User: A phenylalanine on a helix marks this site on a putative serine/arginine regulated nuclear matrix protein from Entamoeba.

The target is: MFKGTSIEQDPHFSDKREKLKKSMTFPENFYQKVDFNKVNIEVMRAWITSKIIDILEVDDDILVNTIVGFIEENGNETDPRDLEIDLEAFLGDKTNEFVEELWGLCQMGEKSKDGIPECLKKAAEEREARKRRDKEKGGYQPKYRRTERSESRERNKKK

The starting nanobody is: QLQLVESGGGLVQAGGSLRLSCTASGFTFVMGWFRQGPGKEREFVASILVRYGSTYYADSVKGRFTISRDNAKNTLYLQMNSLKSEDTAVYYCAANQQYVLGLFSSFGGYDYWGKGTRVTVSS

Folding the sequences together gives this model.
């Protein structure tokens, strides 16, 4: 193997990455660090999984693990600008929205006592209440029709 | 152990074309081509995300080289057109069975390497 330097210390790669970041415009909150010791990473993993399925219409657990692994490897030095650049190849024109939402949720989780963003707690409560109403009413659709998340009623695929 | 076998190298005149192939013995998520010219360090040429089809090219080869893949044969291709003397190098196939974000154009994104195939471009 041609191992003379670490990946992070390749001067040609580092220079190109920093030039790219300087040429791009990012939301102001991307420049604020997040203390990931205060963020519930498993809640974030669940959100990432659901969002990736929404965007790609397939379940890609390797991509999800890669995103979570990036956060875990970098810890408090995690840079959402790198995610926005690197996820373009996977998420296309949905990349900016995904990373902006992800970072906002991480910041909310950091400020929460249990590390869970409050908006995700409210969404989970509403989803449970909706499922309860749907089972009680019988609805217009067959009873076997999907008890899973209704906003993703198009295909949820496991891989 | 994932094995990568390159073929298609040879001697070609400047302005000519050559197609390199690399067959993988197992599952890959990313594959790419690197090259090492005389007296130079190994440099990135092109890569492809197998499932996603997204491609990356070094500036020096954009518009001349095309990376592609035949999923049925588990084979990576590099179509090299308008070859120049500075394209002379040993070309290495590389792959990984995981994604390393940000490193699809760098050595560190690839854990598996072929032995290389020699390309010589003459005037």
């Amino acid at each position: 193997m041609f191992k003379g330097t670490s990946i992070e210390q390749d001067p040609h790669f580092s220079d190109k990455r920093e030039k790219l970041k300087k040429s791009m415009t990012f939301p102001e909150n991307f420049y604020q660090k997040v203390d990931f010791n205060k963020v519930n990473i498993e809640v974030m993993r669940a959100w990432i999984t659901s969002k990736i399925i929404d965007i790609l219409e397939v379940d890609d657990d390797i991509l999800v693990n890669t995103i979570v692994g990036f956060i875990e490897e970098n810890g408090n030095e995690t840079d959402p600008r790198d995610l926005e650049i690197d996820l373009e190849a996977f998420l296309g024109d949905k990349t900016n929205e995904f990373v902006e939402e992800l970072w906002g949720l991480c910041q909310m989780g950091e400020k929460s006592k249990d590390g869970i963003p409050e908006c995700l707690k409210k969404a989970a409560e509403e989803r449970e209440a909706r499922k309860r109403r749907d089972k009680e009413k019988g609805g217009y659709q067959p009873k076997y029709r999907r008890t899973e998340r209704s906003e993703s009623r198009e295909r949820n695929k496991k891989k | 152990q994932l094995q990568l076998v390159e073929s298609g190298g040879g001697l070609v005149q400047a302005g000519g074309s050559l197609r390199l192939s690399c067959t993988a013995s197992g599952f890959t998520f990313v594959m790419g081509w690197f090259r090492q010219g005389p007296g130079k360090e190994r440099e990135f040429v092109a890569s492809i995300l197998v499932r996603y089809g997204s491609t990356y090219y070094a500036d020096s080869v954009k518009g001349r080289f095309t990376i592609s893949r035949d999923n049925a044969k588990n084979t990576l291709y590099l179509q090299m057109n308008s070859l120049k003397s500075e394209d002379t190098a040993v070309y290495y196939c590389a792959a990984n069975q995981q994604y390393v974000l940000g490193l699809f154009s760098s050595f560190g994104g690839y854990d598996y390497w072929g032995k290389g195939t020699r390309v010589t471009v003459s005037s």

How do they meet?

Advisor: That phenylalanine is target F90, and binder L49, Y52, Y99, L101 and F104 gather around it. Nearby, binder R51 and Y52 engage target D60, while the backbone of binder G102 hydrogen-bonds to target D86. Numbering is sequential along each chain, with no antibody scheme. Every structure and binding verdict here is computed rather than measured.

User: With that as the baseline, imagine a design differing only by L49→I. How does its affinity compare?

Advisor: Predicted affinity is lower, so L49 stays. Both side chains rest against target A89 and F90, but the pose shifts. Isoleucine branches closer to the backbone, which may make the fit less comfortable.

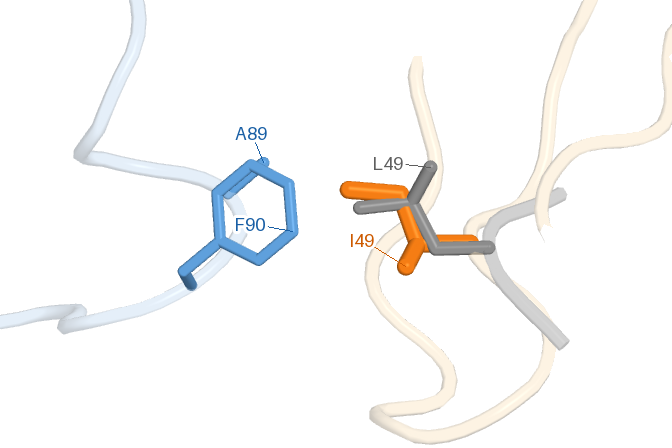
L49→I beside target A89 and F90, with the old side chain gray, the new one orange and target residues blue. Dashes in these pictures mark polar contacts in a single prediction; the text counts only contacts that most of the models share.

User: What verdict would you give F29→Y/Y99→R/F104→E?

Advisor: Strongly unfavorable; predicted binding falls steeply. In the baseline, binder F29 touches target I62, Y99 covers target I62, T66 and F90, and F104 meets F90. The new design has no reliable pose. Placing charges against this largely nonpolar surface could be the trouble, though no mutation is isolated.

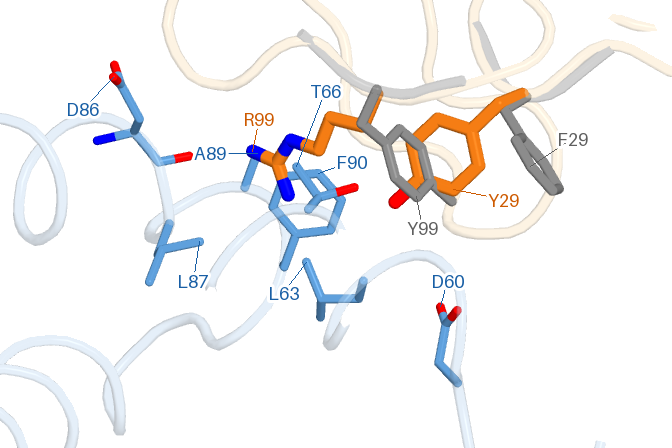
Y99→R and F29→Y laid onto the baseline pose, with target D60, L63, T66 and F90.

User: Does G102→W cost us anything in binding?

Advisor: Yes, a great deal of predicted binding is lost. Binder G102 lies close enough to target D86 for a backbone hydrogen bond, and with tryptophan the nanobody cannot be placed with confidence. That close approach may leave little room for a side chain.

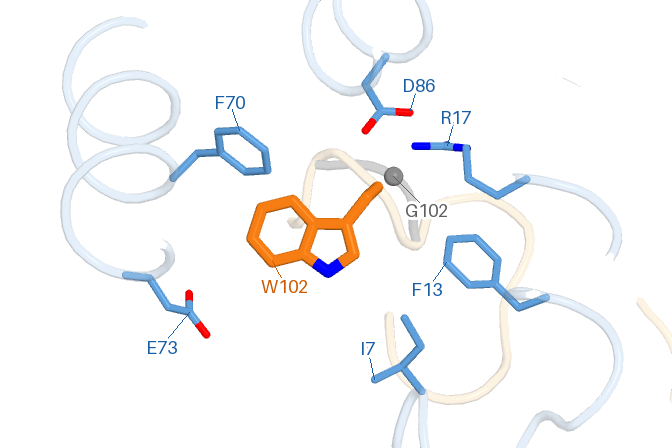
G102→W with target F13, R17, F70 and D86.

User: How would affinity compare with Y52→F/Y99→R/L101→V?

Advisor: It is predicted to be far lower, and the pose is uncertain. Binder Y52 loses the hydroxyl suited to bonding with target D60, and position 99 trades a ring for a charge. Valine also shortens binder L101, which spans target T66, F70, D86, L87 and F90. Any of these could contribute.

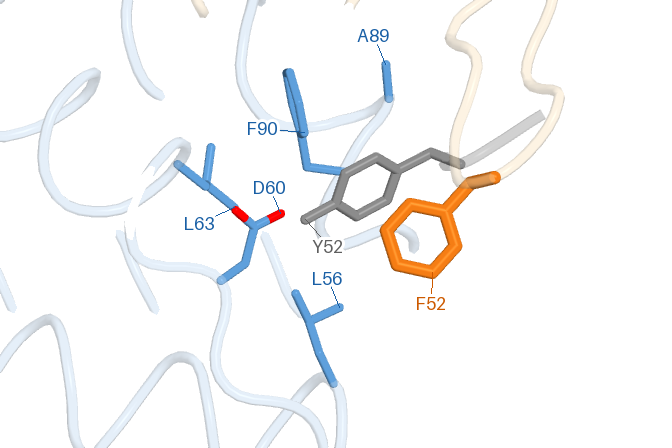
Y52→F overlaid on the baseline pose, near target L56, D60 and F90.

User: What is the verdict on F29→A?

Advisor: Strongly favorable; predicted binding rises sharply, and this design becomes the baseline. Binder F29, in the first binding loop, leans on target I62. Alanine makes no lasting contact, but binder F27 takes over at I62, while binder Y56 eases away from target A89. Removing the ring may let the loop settle with F27 in a better position.

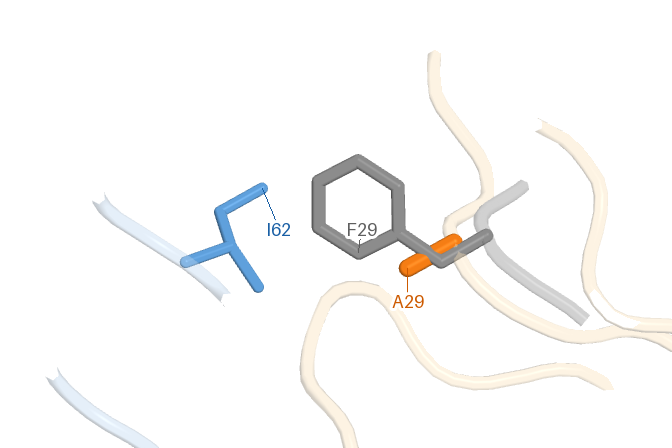
F29→A next to target I62.

User: Is there a binding cost to Y52→L?

Advisor: Yes, a large predicted loss. Binder Y52 lays its ring against target L56 and F90 and hydrogen-bonds to target D60. The leucine design finds no dependable pose. Leucine is hydrophobic, but presumably lacks the reach and polar tip that this mixed surface calls for.

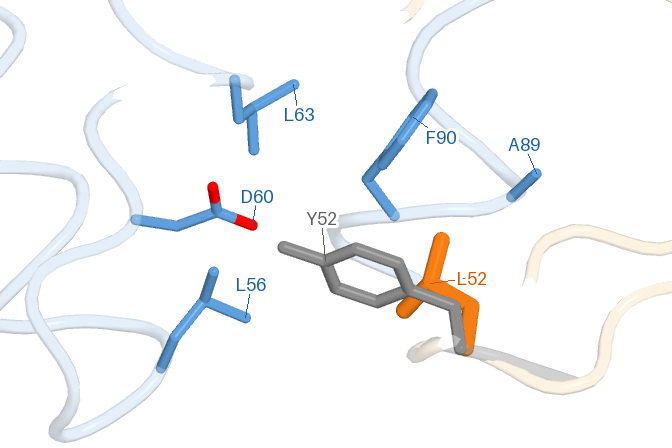
Y52→L placed on the baseline pose, with target L56, D60 and F90.

User: Suppose the only difference is L101→I. What happens to affinity?

Advisor: It is expected to be much lower. Isoleucine keeps leucine's contacts with target T66, F70 and D86 but no longer reaches target L87. The two side chains are the same size, so the result suggests that shape matters in this hollow between helices.

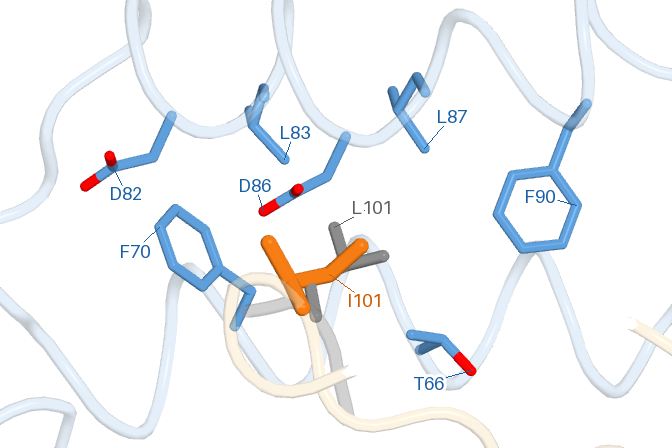
L101→I among target T66, F70, D86 and L87.

User: How would you judge L103→Y?

Advisor: Favorable; modelled binding goes up, and Y103 joins A29 in the baseline. Binder L103 only grazes target T5 and I7. Tyrosine sits against D10 and P11 in a target loop and hydrogen-bonds to D10. The pose shifts and binder G102 loses its bond to target D86, so the new loop contacts seem to outweigh that loss.

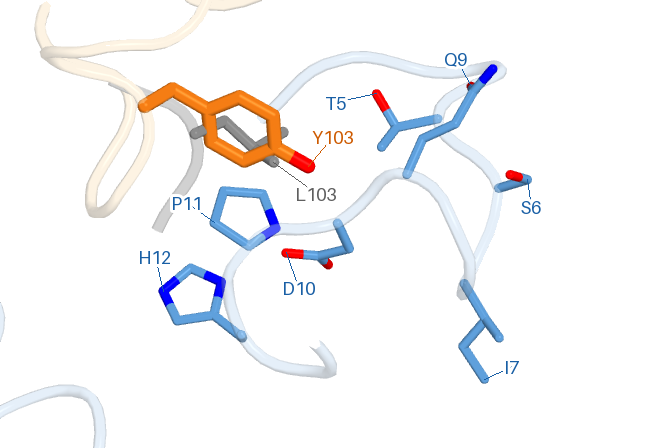
L103→Y near target T5, I7, D10 and P11.

User: Do we give up any binding with Y99→Q/G108→S/G109→A?

Advisor: Yes, predicted binding drops heavily, and no convincing pose emerges. Binder Y99 covers target I62, L63, T66 and F90, a patch that glutamine probably fills poorly. Neither binder glycine holds a steady target contact, but replacing them could alter the loop's shape, so the blame cannot go to position 99 alone.

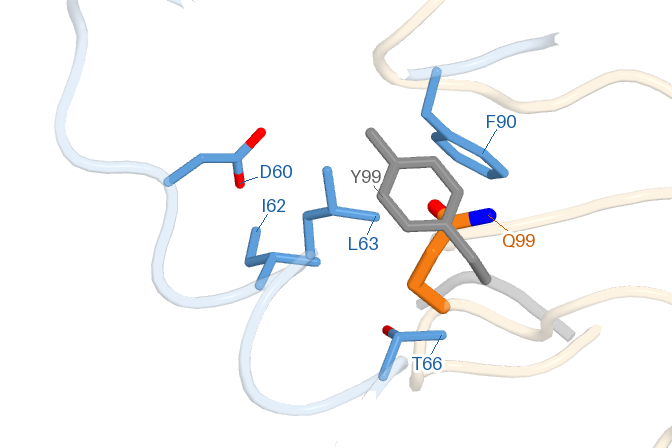
Y99→Q with target I62, L63, T66 and F90.

User: Picture the baseline with R51→S/Y56→W/F107→R. How does affinity compare?

Advisor: Predicted affinity is higher, and all three mutations enter the baseline. Binder W56 rests on target A89, which Y56 only brushes. Binder S51 gives up arginine's salt bridge to target D60, position 107 has no stable contact before or after, and binder L101 loses touch with target F90. The broader ring at 56 may help, but its share is unknown. The salt bridge appears dispensable in this combination.

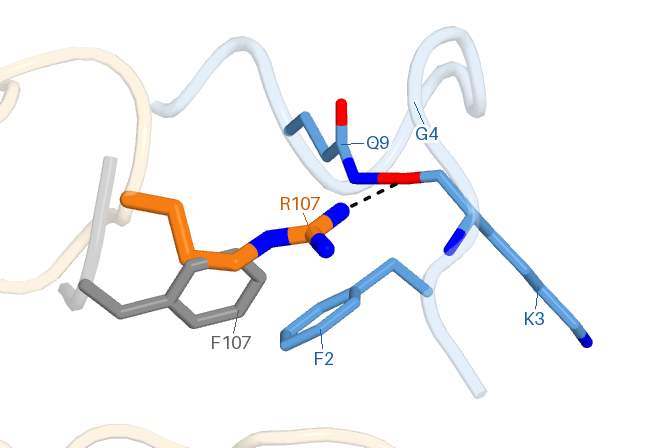
F107→R with target F2, K3, G4 and Q9.

User: What verdict does G102→L get?

Advisor: Strongly unfavorable; computed binding goes far down. In the current baseline, binder G102 again makes its backbone bond to target D86. Leucine keeps that bond and adds packing against target F70, D82 and D86. However, the pose moves, and binder Y103 loses its hold on target D10 and P11. Making room for the side chain apparently costs more than its contacts return.

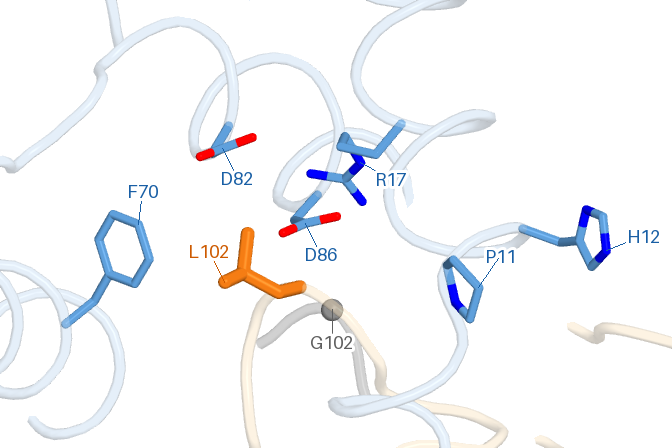
G102→L beside target P11, F70, D82 and D86.

User: Does Y52→R cost any binding?

Advisor: Yes, the predicted loss is large, with no trustworthy pose. Arginine could in principle pair with target D60, tyrosine's hydrogen-bond partner. Its flexible, charged side chain is probably a poor substitute for the ring against target L56 and F90.

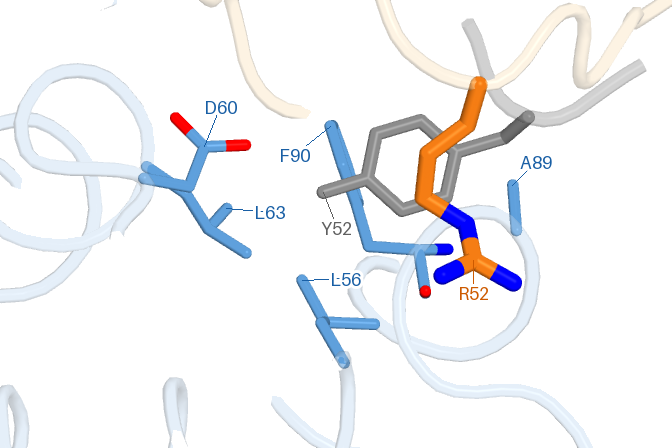
Y52→R near target L56, D60 and F90.

User: Imagine a design with Y99→L/G102→V/F104→W. Where does its affinity stand?

Advisor: Far below the baseline, by prediction, and its placement is unresolved. Binder Y99 and F104 both touch target F90, and this design shrinks one while enlarging the other. It also adds a branched side chain where binder G102 approaches target D86. Crowding there would agree with the other mutations at 102, but the effects cannot be separated.

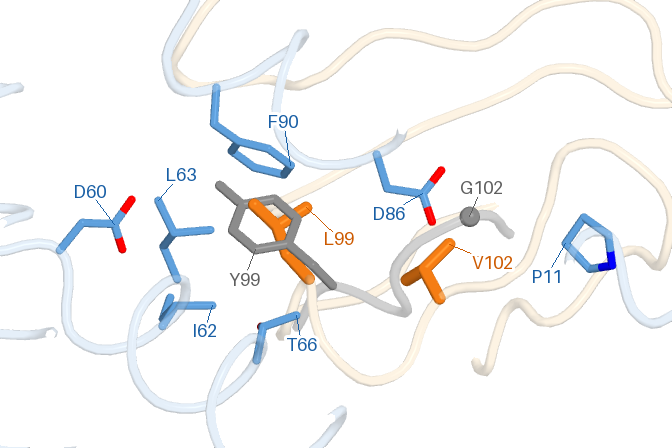
Y99→L and G102→V laid onto the baseline pose, with target I62, T66, D86 and F90.

User: What is your verdict on Y52→W?

Advisor: Strongly unfavorable; expected binding falls a long way, and the pose is in doubt. Tryptophan is aromatic and can donate a hydrogen bond, but it is bulkier and its donor sits elsewhere. Tyrosine's geometry seems to be what lets it meet target L56, F90 and D60 at once.

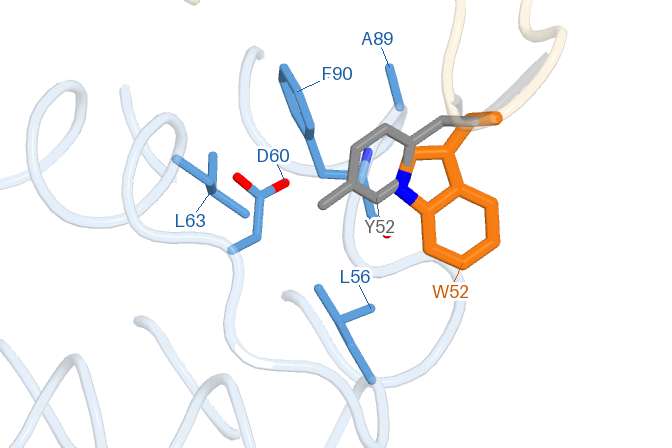
Y52→W superimposed on the baseline pose, with target L56, D60 and F90.

User: Would W56→M/Y99→V/G102→K cost us binding?

Advisor: Yes, modelled binding drops severely, without a credible pose. The binder loses the ring of W56 over target A89 and that of Y99 over target I62, L63, T66 and F90. Lysine at 102 might attract target D86, but it also brings bulk. Lost packing and crowding are both plausible causes.

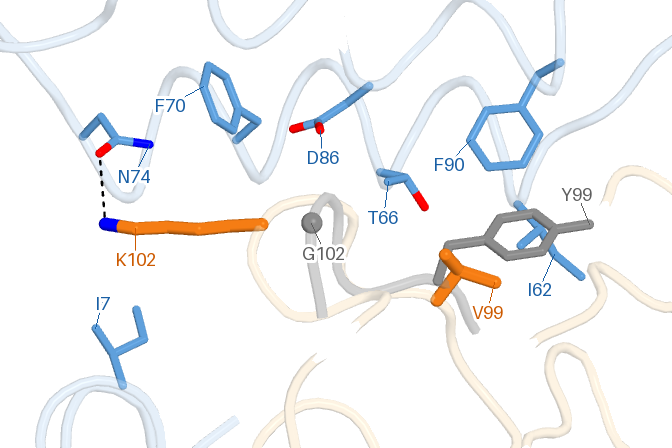
Y99→V and G102→K with target I62, T66, F70, D86 and F90.

User: How does affinity compare for L49→W/S54→T/L101→H?

Advisor: It is predicted to be much lower, with no clear pose, so the baseline stands. Binder L49 touches target A89 and F90, and binder S54 rests on A89 and hydrogen-bonds to its backbone. Larger residues may crowd that spot, while histidine puts a polar ring where binder L101 meets target F70 and L87. The design does not show which matters most.

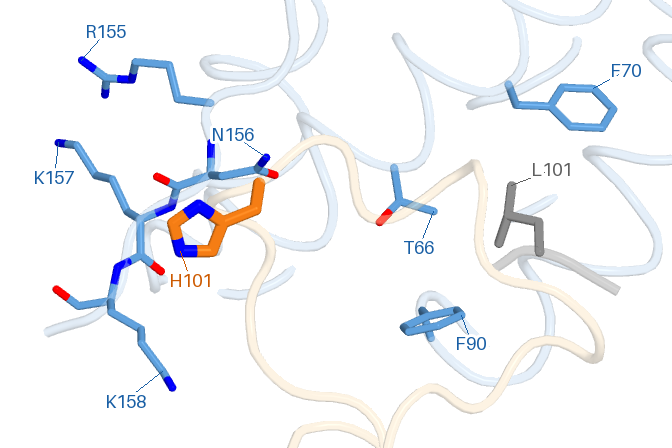
L101→H laid onto the baseline pose, with target T66, F70 and F90.

User: Which design ranks best overall?

Advisor: The one carrying F29→A/R51→S/Y56→W/L103→Y/F107→R. It is predicted to bind far better than the start, with a confidently modelled interface.

Its sequence is: QLQLVESGGGLVQAGGSLRLSCTASGFTAVMGWFRQGPGKEREFVASILVSYGSTWYADSVKGRFTISRDNAKNTLYLQMNSLKSEDTAVYYCAANQQYVLGYFSSRGGYDYWGKGTRVTVSS

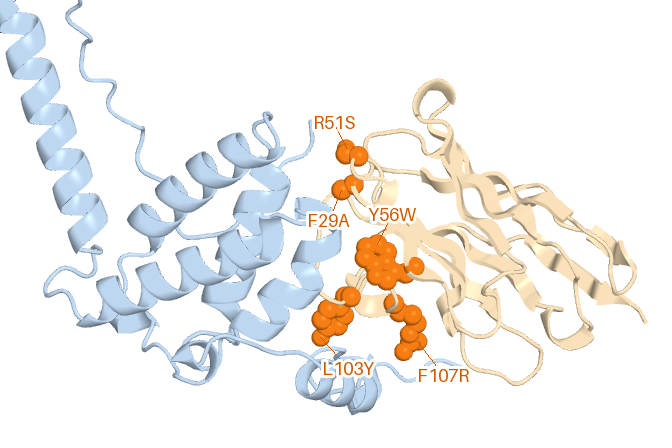
The whole final complex, with the target pale blue, the binder pale orange and side chains that differ from the start as orange spheres.

User: What does this target want from a binder?

Advisor: The predictions favor a closely fitted nonpolar cluster on the target's helices, edged with hydrogen bonds. Binder L49, Y52, Y99 and F104 surround target F90, and binder L101 reaches target F70 and L87. Single mutations support leucine over isoleucine at binder positions 49 and 101, tyrosine at 52 to bond with target D60, and glycine at 102 beside target D86. They also favor alanine at 29, with binder F27 covering target I62, and tyrosine at 103 to reach target D10 and P11.

The best design also has binder S54 and W56 on target A89, though these, like the rings at 99 and 104, change only alongside other mutations, so their individual worth is less certain. The predictions disfavor bulk at 102, substitutes for tyrosine at 52 and, more tentatively, charged side chains against target F90.